Mutating a minibinder against a beta-ketoacyl synthase N-terminal domain protein

The surface covered by the binder consisted of an exposed beta strand, nearby helices bearing aromatic and aliphatic side chains, and loops with several charged residues. It belonged to a beta-ketoacyl synthase N-terminal domain-containing protein from Actinomycetes. All complexes here were modelled, and the binding outcomes were predicted from them rather than measured.

Target sequence: MALSLSRASALVRPDRLPFRPDGERDAFQRYVLGPFGIELDFDRLERSPNVGFTELAEGVLDALPQPIDSPDLLVFAYALPDLFPLTAVTAHLNHLLGGHSHSFGVSEQGLPAPFTALKIADAYARSGRCDTLALFVCEQNTLPYADPLVDDNDLVNSAALLYFDGNGGYEFAGTRGGPVLGELVSELTADLDPDSTLLVAGPWIAPEHLDATGLPVRQSAAGSYCTSVWLELARHHADWAGTYRHIVLCDTDPRTDRSQVALLRLRLADSGESP

Starting minibinder, 72 residues: GLEGLRPKIDVSVSNDPDSDDEDDVRVKVPLAIKDLKTGKILFPIKTYDVKLESDEFFKLMDELDELAKKFN

Predicted structure:
């Protein structure tokens, strides 16, 4: 069984919502952050956008061109924590989508999280356990403490929703991580036609490293940490299918200097042939 | 109050940070428990290190998914 990207949506939320006090959130965050000597900064929270994962996820669900119901897998990938960390966003989304999905989060590894989510989902598909996937990739910038990644890079709240089924489109074909981007890209693309292979890069990668690959390049704008290439994919996958048989997603984590790459391969539906 | 807070099963999967093998994954289950006598919130985490695509991995994920549906 192969998961092909058939529908997607993307959302960028530069707006603000009112600050929402929450005693349970505060108690949880004091418990988690206290051992590290971090006090909650309520002045910062009041000045922040306060757009959480629930708002972002519902937004991309509403923006999807055709509604989805009861995906086999529902996966929620993120690098920065939620504004309301005690909210079980995956359970909430599963409920909205029929309540029958196998659902989980992918986190605690930085911007590679959505790449890992696809690797895990591919394992389910290869074992015959999954025919449909709803992958949410979310990023919110309201934290109760100063964070140089968020603060120094003007990160903006964003989300992508990627829906995979068997109806044709880009299919995940593997992911690799490592310290040298050029080696990762070369490994994945060695046998591919460069004229029909698009490199889709996050904003953290120096352009000269992209130029050295010899591939056509689409580099994401600044403003996101983990969502960048996934926003590009959500926005452009249908248009790219007319030109590129392969997409290479790549990003470099500015906190670790490690890169992650993923290969997507265009697949035709079984009886409805397309390129 | 935090009275009546139930364990929330929000299963999370990541690469195993202690391994160079991309097939090594870590599954985490955060629990939220309130001590009604002290008012203290306890958020213990269970972690499991398993091989992706192993029978162990799929069994674990199935069990956690069933548990999550019961509590969420």
């Amino acid at each position: 069984m192969a998961l092909s990207l058939s529908r997607a949506s993307a959302l960028v939320r530069p707006d603000r919502l009112p600050f929402r006090p929450d005693g349970e959130r505060d108690a949880f965050q004091r418990y988690v952050l206290g051992p590290f000597g971090i006090e909650l900064d309520f002045d910062r929270l009041e000045r922040s956008p306060n757009v959480g994962f629930t708002e972002l996820a519902e937004g991309v669900l509403d923006a999807l061109p055709q509604p989805i119901d009861s995906p086999d897998l529902l996966v929620f990938a993120y690098a920065l924590p939620d504004l309301f960390p005690l909210t079980a966003v995956t359970a909430h989304l599963n409920h909205l989508l029929g309540g029958h999905s196998h659902s989980f989060g992918v986190s605690e590894q930085g911007l590679p999280a959505p790449f890992t989510a696809l690797k895990i989902a591919d394992a389910y598909a290869r074992s015959g356990r999954c025919d449909t996937l709803a992958l949410f990739v979310c990023e919110q910038n309201t934290l109760p403490y100063a964070d140089p990644l968020v603060d120094d890079n003007d990160l903006v709240n964003s989300a992508a929703l990627l829906y995979f089924d068997g109806n044709g489109g880009y299919e995940f074909a593997g992911t690799r991580g490592g310290p040298v981007l050029g080696e990762l890209v070369s490994e994945l693309t060695a046998d591919l036609d460069p004229d029909s292979t698009l490199l889709v890069a996050g904003p953290w990668i120096a352009p000269e490293h992209l130029d050295a690959t010899g591939l056509p390049v689409r580099q994401s704008a600044a403003g996101s940490y983990c969502t960048s290439v996934w926003l590009e994919l959500a926005r452009h996958h249908a248009d790219w299918a007319g030109t590129y048989r392969h997409i290479v997603l790549c990003d470099t984590d500015p906190r670790t200097d490690r890169s992650q790459v993923a290969l997507l391969r265009l697949r035709l539906a079984d009886s409805g042939e397309s390129p | 109050g935090l009275e009546g807070l139930r364990p929330k099963i929000d299963v999370s999967v990541s690469n195993d940070p202690d391994s160079d093998d991309e097939d090594d994954v870590r599954v985490k289950v955060p629990l939220a428990i309130k001590d009604l006598k002290t008012g203290k919130i306890l958020f213990p985490i269970k972690t499991y290190d398993v091989k992706l695509e192993s029978d162990e991995f799929f069994k674990l994920m199935d069990e956690l998914d069933e548990l999550a549906k019961k509590f969420n």

In the starting model, the binder's first strand paired with the target strand, with backbone hydrogen bonds from binder Val11 and Val13 to target Gly105 and Ser107. Binder Phe43 lay against target Phe28, Tyr31 and Leu86. The binder's helix and the loop before it covered the target helix around Ala123 and reached across to target His102 and Phe104. Each mutant was made from, and compared with, the best design so far, called the working design below.

1. Leu2Asn was predicted to be equivalent to the starting design. This position lay in the binder's N-terminal loop, and neither leucine nor asparagine kept up any contact with the target, so the change in polarity probably had little to act on. The starting sequence remained the working design.

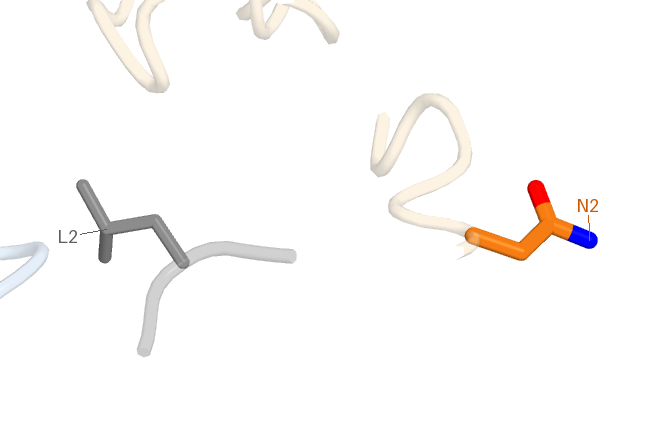
Leu2Asn, with the old binder laid onto the new pose, the old side chain gray and the new one orange; target residues, blue in close-ups, are too distant to be drawn here. Dashes in these pictures mark polar contacts in a single prediction; the discussion ignores those that don't recur across predictions.

2. Pro30Ile gave a binder predicted to bind more strongly than the working design. Proline, in the binder's second strand, had made no lasting contact, whereas isoleucine rested against target Phe28. Binder Ser12 also gained contact with target Gly105, while binder Val11 lost its hold on target Phe104. The benefit may have come from covering an aromatic ring, from replacing proline with a residue that suits a strand, or both. Ile30 was carried forward.

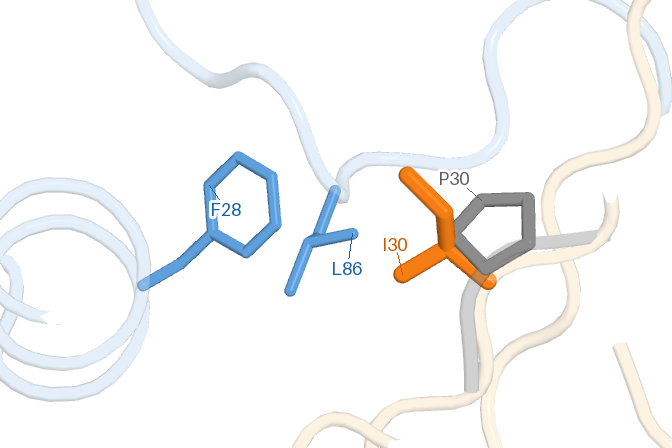
Pro30Ile, shown with target Phe28 and Leu86.

3. The predicted effect of Asp65Asn was that binding became neither stronger nor weaker. From the binder's helix, both side chains leaned on target His102 and hydrogen-bonded to the backbone of target Ser103, which suggested that the negative charge was dispensable. Binder Ile30 lost contact with target Phe28 at no evident cost, so that contact may not have been the whole reason isoleucine helped. Asp65 stayed.

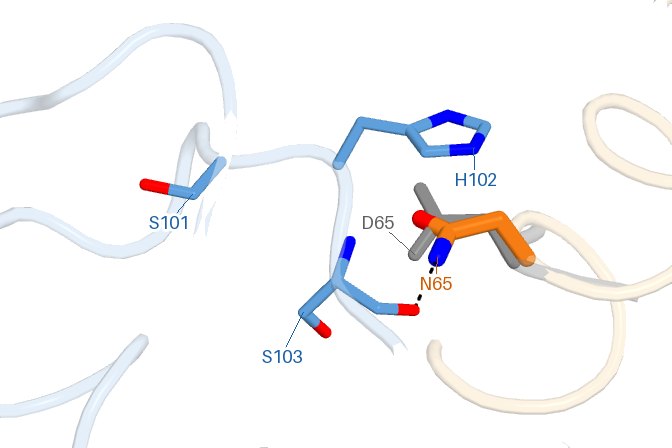
Asp65Asn, shown with target Ser101, His102 and Ser103.

4. Against the working design, Asn72Leu was a predicted tie. The binder's C-terminal residue touched target Ala88 as asparagine and target Ala91 as leucine, exchanging one small nonpolar partner for another. The backbone of binder Met61 gained a hydrogen bond to target His102, while binder Asp65 lost its bond to target Ser103. The mutation was not kept.

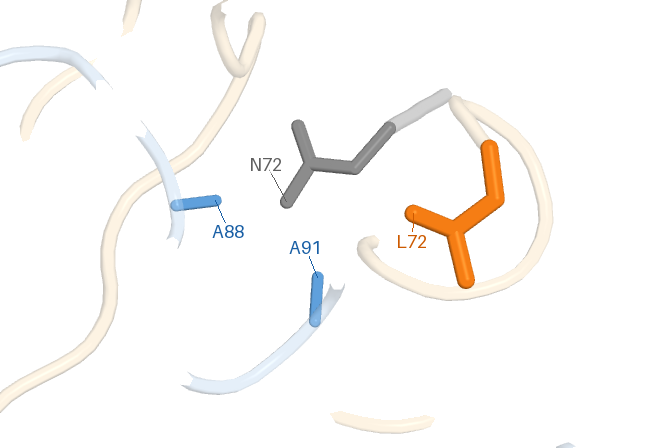
Asn72Leu, shown with target Ala88 and Ala91.

5. Modelled binding by the Lys28Leu mutant resembled that of the working design. Lysine, in the binder's second strand, had lain along target Glu108 and formed a salt bridge with it, and leucine kept only the packing. Binder Ser12 traded its contact with target Gly105 for hydrogen bonding to target Ser107, binder Met61 bonded to target His102, and binder Asn15 lost a hydrogen bond to target Gln109. The salt bridge may have been worth little, or these shifts may have offset its loss. Lys28 stayed.

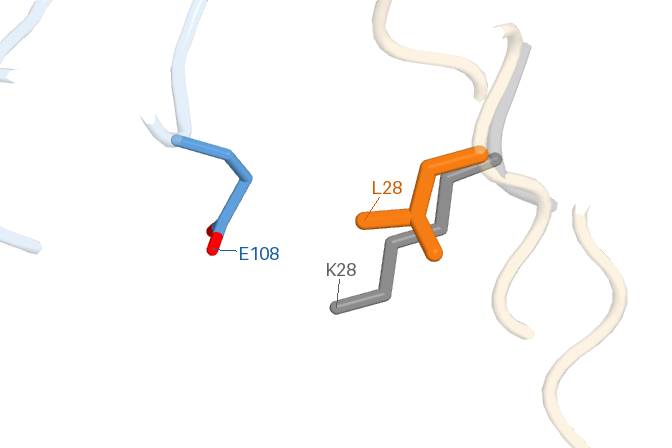
Lys28Leu, shown with target Glu108.

6. Lys28Asn came out equivalent to the working design in the prediction. The shorter, neutral side chain only grazed target Glu108. Hydrogen bonds appeared from binder Ser12 to target Ser107 and from binder Met61 to target His102, while binder Ile30 slipped off target Phe28. With leucine and asparagine both tolerated, position 28 seemed to need neither charge nor length. Lysine was again retained.

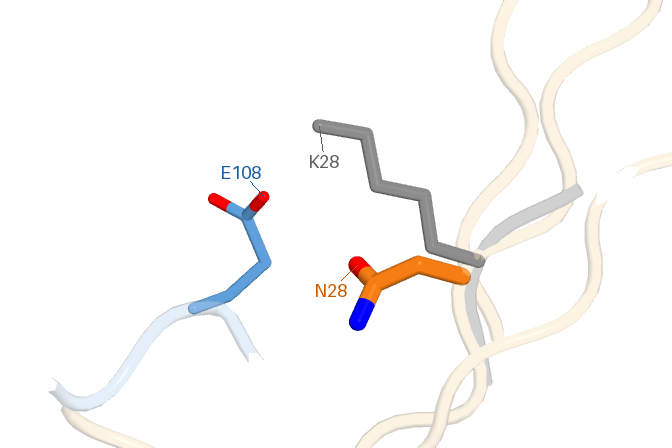
Lys28Asn, shown with target Glu108.

7. Leu52Pro gave a binder predicted to bind far more weakly than the working design. Leucine, in the loop before the binder's helix, had nestled among target Lys119, Ile120 and Ala123, and proline held none of these contacts. Binder Phe57 reached target Ile120, and binder Ser12 and Ser14 made new contacts with target Ser107 and Glu108, without making up the loss. Proline probably left a hydrophobic patch poorly covered and may also have distorted the loop. Leu52 stayed.

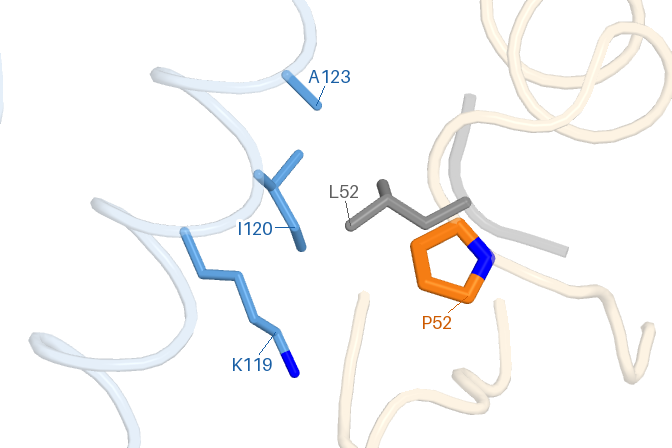
Leu52Pro, shown with target Lys119, Ile120 and Ala123.

8. The expected effect of Phe58Leu was weaker binding. From the binder's helix, the phenyl ring had spanned target Tyr124, Ser127 and Arg129, while leucine reached only Arg129. New contacts from binder Pro7 to target Leu86 and Thr87 did not compensate. Since leucine is also hydrophobic, the ring's size and flat face were probably what suited this site. Phe58 was retained.

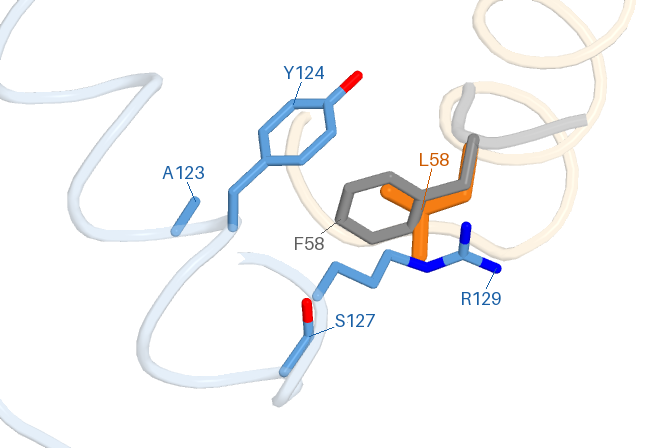
Phe58Leu, shown with target Ala123, Tyr124, Ser127 and Arg129.

9. Against the working design, Ile41Val tied on computed binding. Isoleucine, in the binder's third strand, had touched target Glu24, and the shorter valine no longer did so reliably. Binder Pro7 meanwhile settled against target Leu86, Thr87 and Ala88. A nonpolar contact with a charged side chain may have contributed little to begin with. The mutation was set aside.

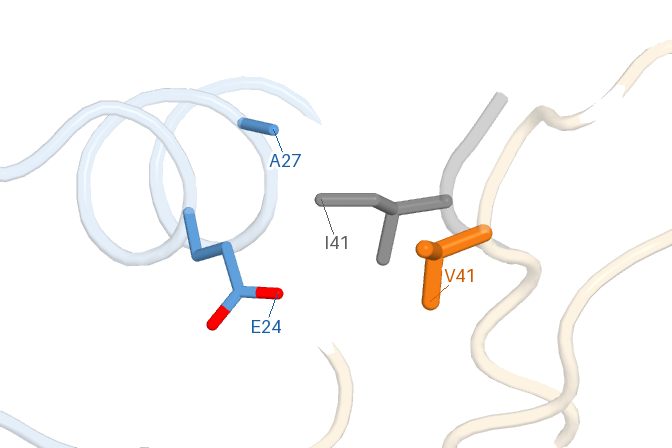
Ile41Val, shown with target Glu24 and Ala27.

10. Predicted binding by the Val11Ile mutant was much like that of the working design. Both residues in the binder's first strand made the backbone hydrogen bond to target Gly105, consistent with their shared preference for strands. Isoleucine also reached target Phe104, but binder Ile30 lost contact with target Phe28, so the changes may have cancelled. Val11 stayed.

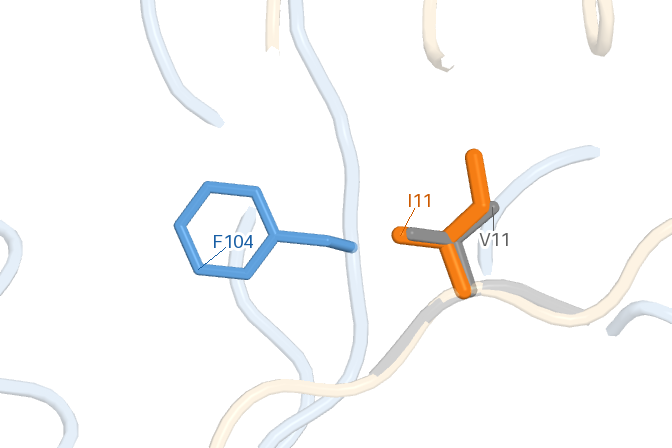
Val11Ile, shown with target Phe104.

11. Asp49Lys was predicted to be better than the working design. Neither residue, in the binder's fourth strand, made a persistent contact with the target, so direct contacts did not explain the result. Elsewhere, binder Arg26 formed a salt bridge with target Glu108, and binder Asn15 drew up against target Gln109. The charge reversal may have acted indirectly, through overall electrostatics or neighbouring binder side chains. Lys49 joined Ile30 in the working design.

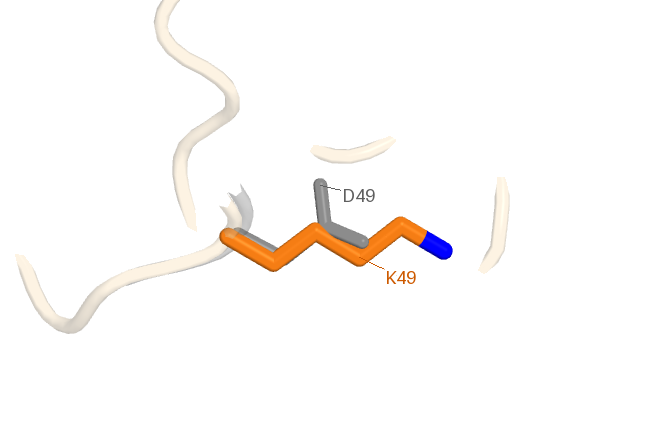
Asp49Lys, with no target residue near enough to be drawn.

12. Glu53Ser gave a binder expected to bind about as strongly as the working design. Glutamate, in the loop beside binder Leu52, had touched target Ala123 and formed a salt bridge with target Arg126. Serine lost the bridge and merely brushed Ala123, while binder Met61 gained a backbone hydrogen bond to target His102. Water competes well for surface charges, which could explain why the bridge was not missed. Glu53 stayed.

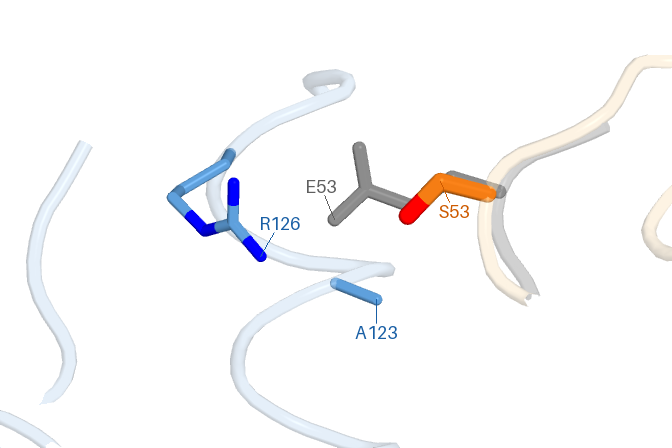
Glu53Ser, shown with target Ala123 and Arg126.

13. Ala32Arg was predicted to leave binding neither stronger nor weaker. Alanine, in the binder's second strand, had not engaged the target, whereas arginine reached out to form a salt bridge with target Glu24. Binder Leu2 also met target Phe84 and binder Leu5 met target Thr87 and His92, while binder Asp65 lost its bond to target Ser103. The cost of ordering and desolvating arginine may have absorbed any gain. The mutation was not kept.

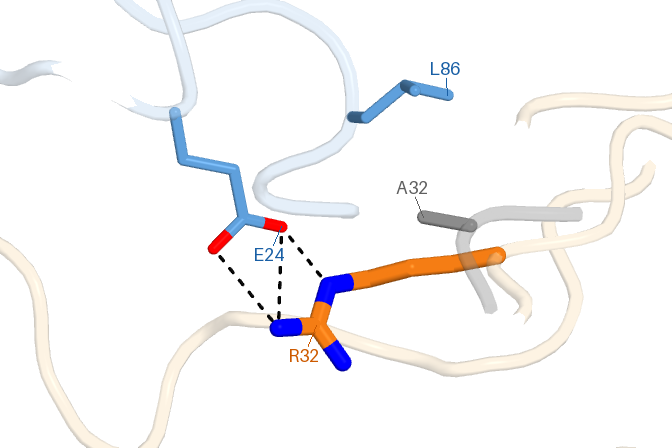
Ala32Arg, shown with target Glu24 and Leu86.

14. Against the working design, Asn15Glu was computed to tie. Asparagine, in the binder's first strand, had rested on target Gln109 and hydrogen-bonded to both it and target Lys119. Glutamate kept the backbone bond to Gln109 and formed a salt bridge with Lys119. Backbone hydrogen bonds also appeared from binder Val13 to target Ser107 and from binder Met61 to target His102. One polar arrangement apparently served as well as the other, and Asn15 stayed.

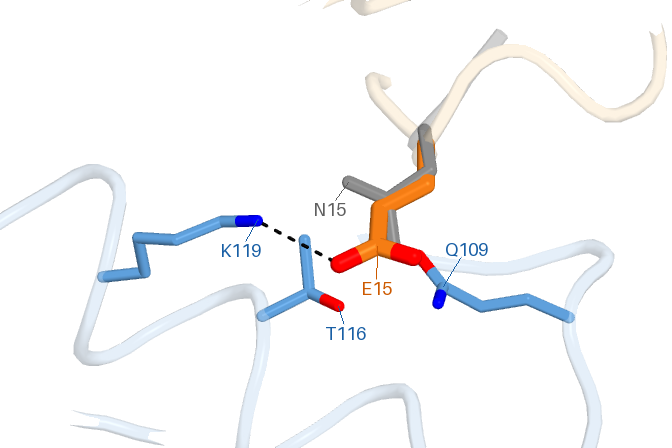
Asn15Glu, shown with target Gln109, Thr116 and Lys119.

15. Modelled binding by the Ser12Thr mutant resembled that of the working design. In the binder's first strand, serine had sat against target Gly105, while threonine, with its extra methyl group, met target Val106 and Ser107. Binder Val13 and Met61 gained backbone hydrogen bonds to target Ser107 and His102, but binder Ser14 and Asn15 loosened their hold on target Gln109. Contact seemed to shift along the strand without net benefit, and Ser12 stayed.

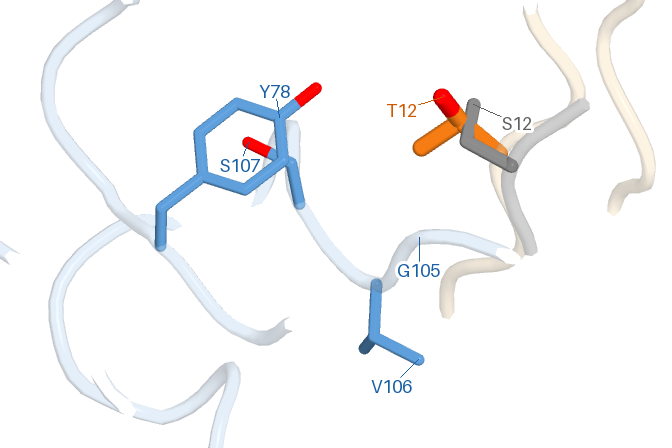
Ser12Thr, shown with target Tyr78, Gly105, Val106 and Ser107.

The best design overall was Pro30Ile/Asp49Lys, which was predicted to bind better than the start and had a confidently modelled interface.

Final sequence: GLEGLRPKIDVSVSNDPDSDDEDDVRVKVILAIKDLKTGKILFPIKTYKVKLESDEFFKLMDELDELAKKFN

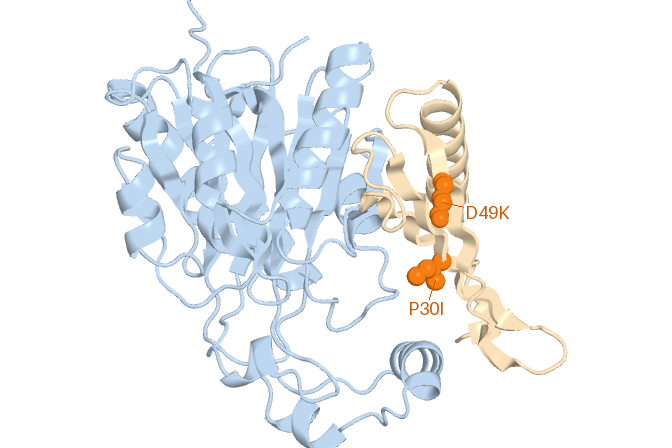
The whole final complex, with the target pale blue, the binder pale orange and the Pro30Ile/Asp49Lys side chains as orange spheres.

For this target, the predictions favored a binder that paired its first strand with the target strand around Gly105 and covered the neighbouring hydrophobic patches. The clearest preferences were for leucine at binder position 52, against target Lys119, Ile120 and Ala123, and an aromatic ring at binder position 58, against target Tyr124, Ser127 and Arg129. They also favored isoleucine over proline at binder position 30, near target Phe28, and lysine over aspartate at binder position 49, outside the direct interface. Binder Val13, Phe43, Phe57 and Met61 supplied further hydrophobic contact, though no mutant tested them.

Making or breaking a salt bridge at binder positions 15, 28, 32 or 53 left predicted binding about the same, so those sites looked tolerant. The changes to avoid, going by the predictions, were shrinking binder Phe58 to leucine and, above all, putting proline in place of binder Leu52.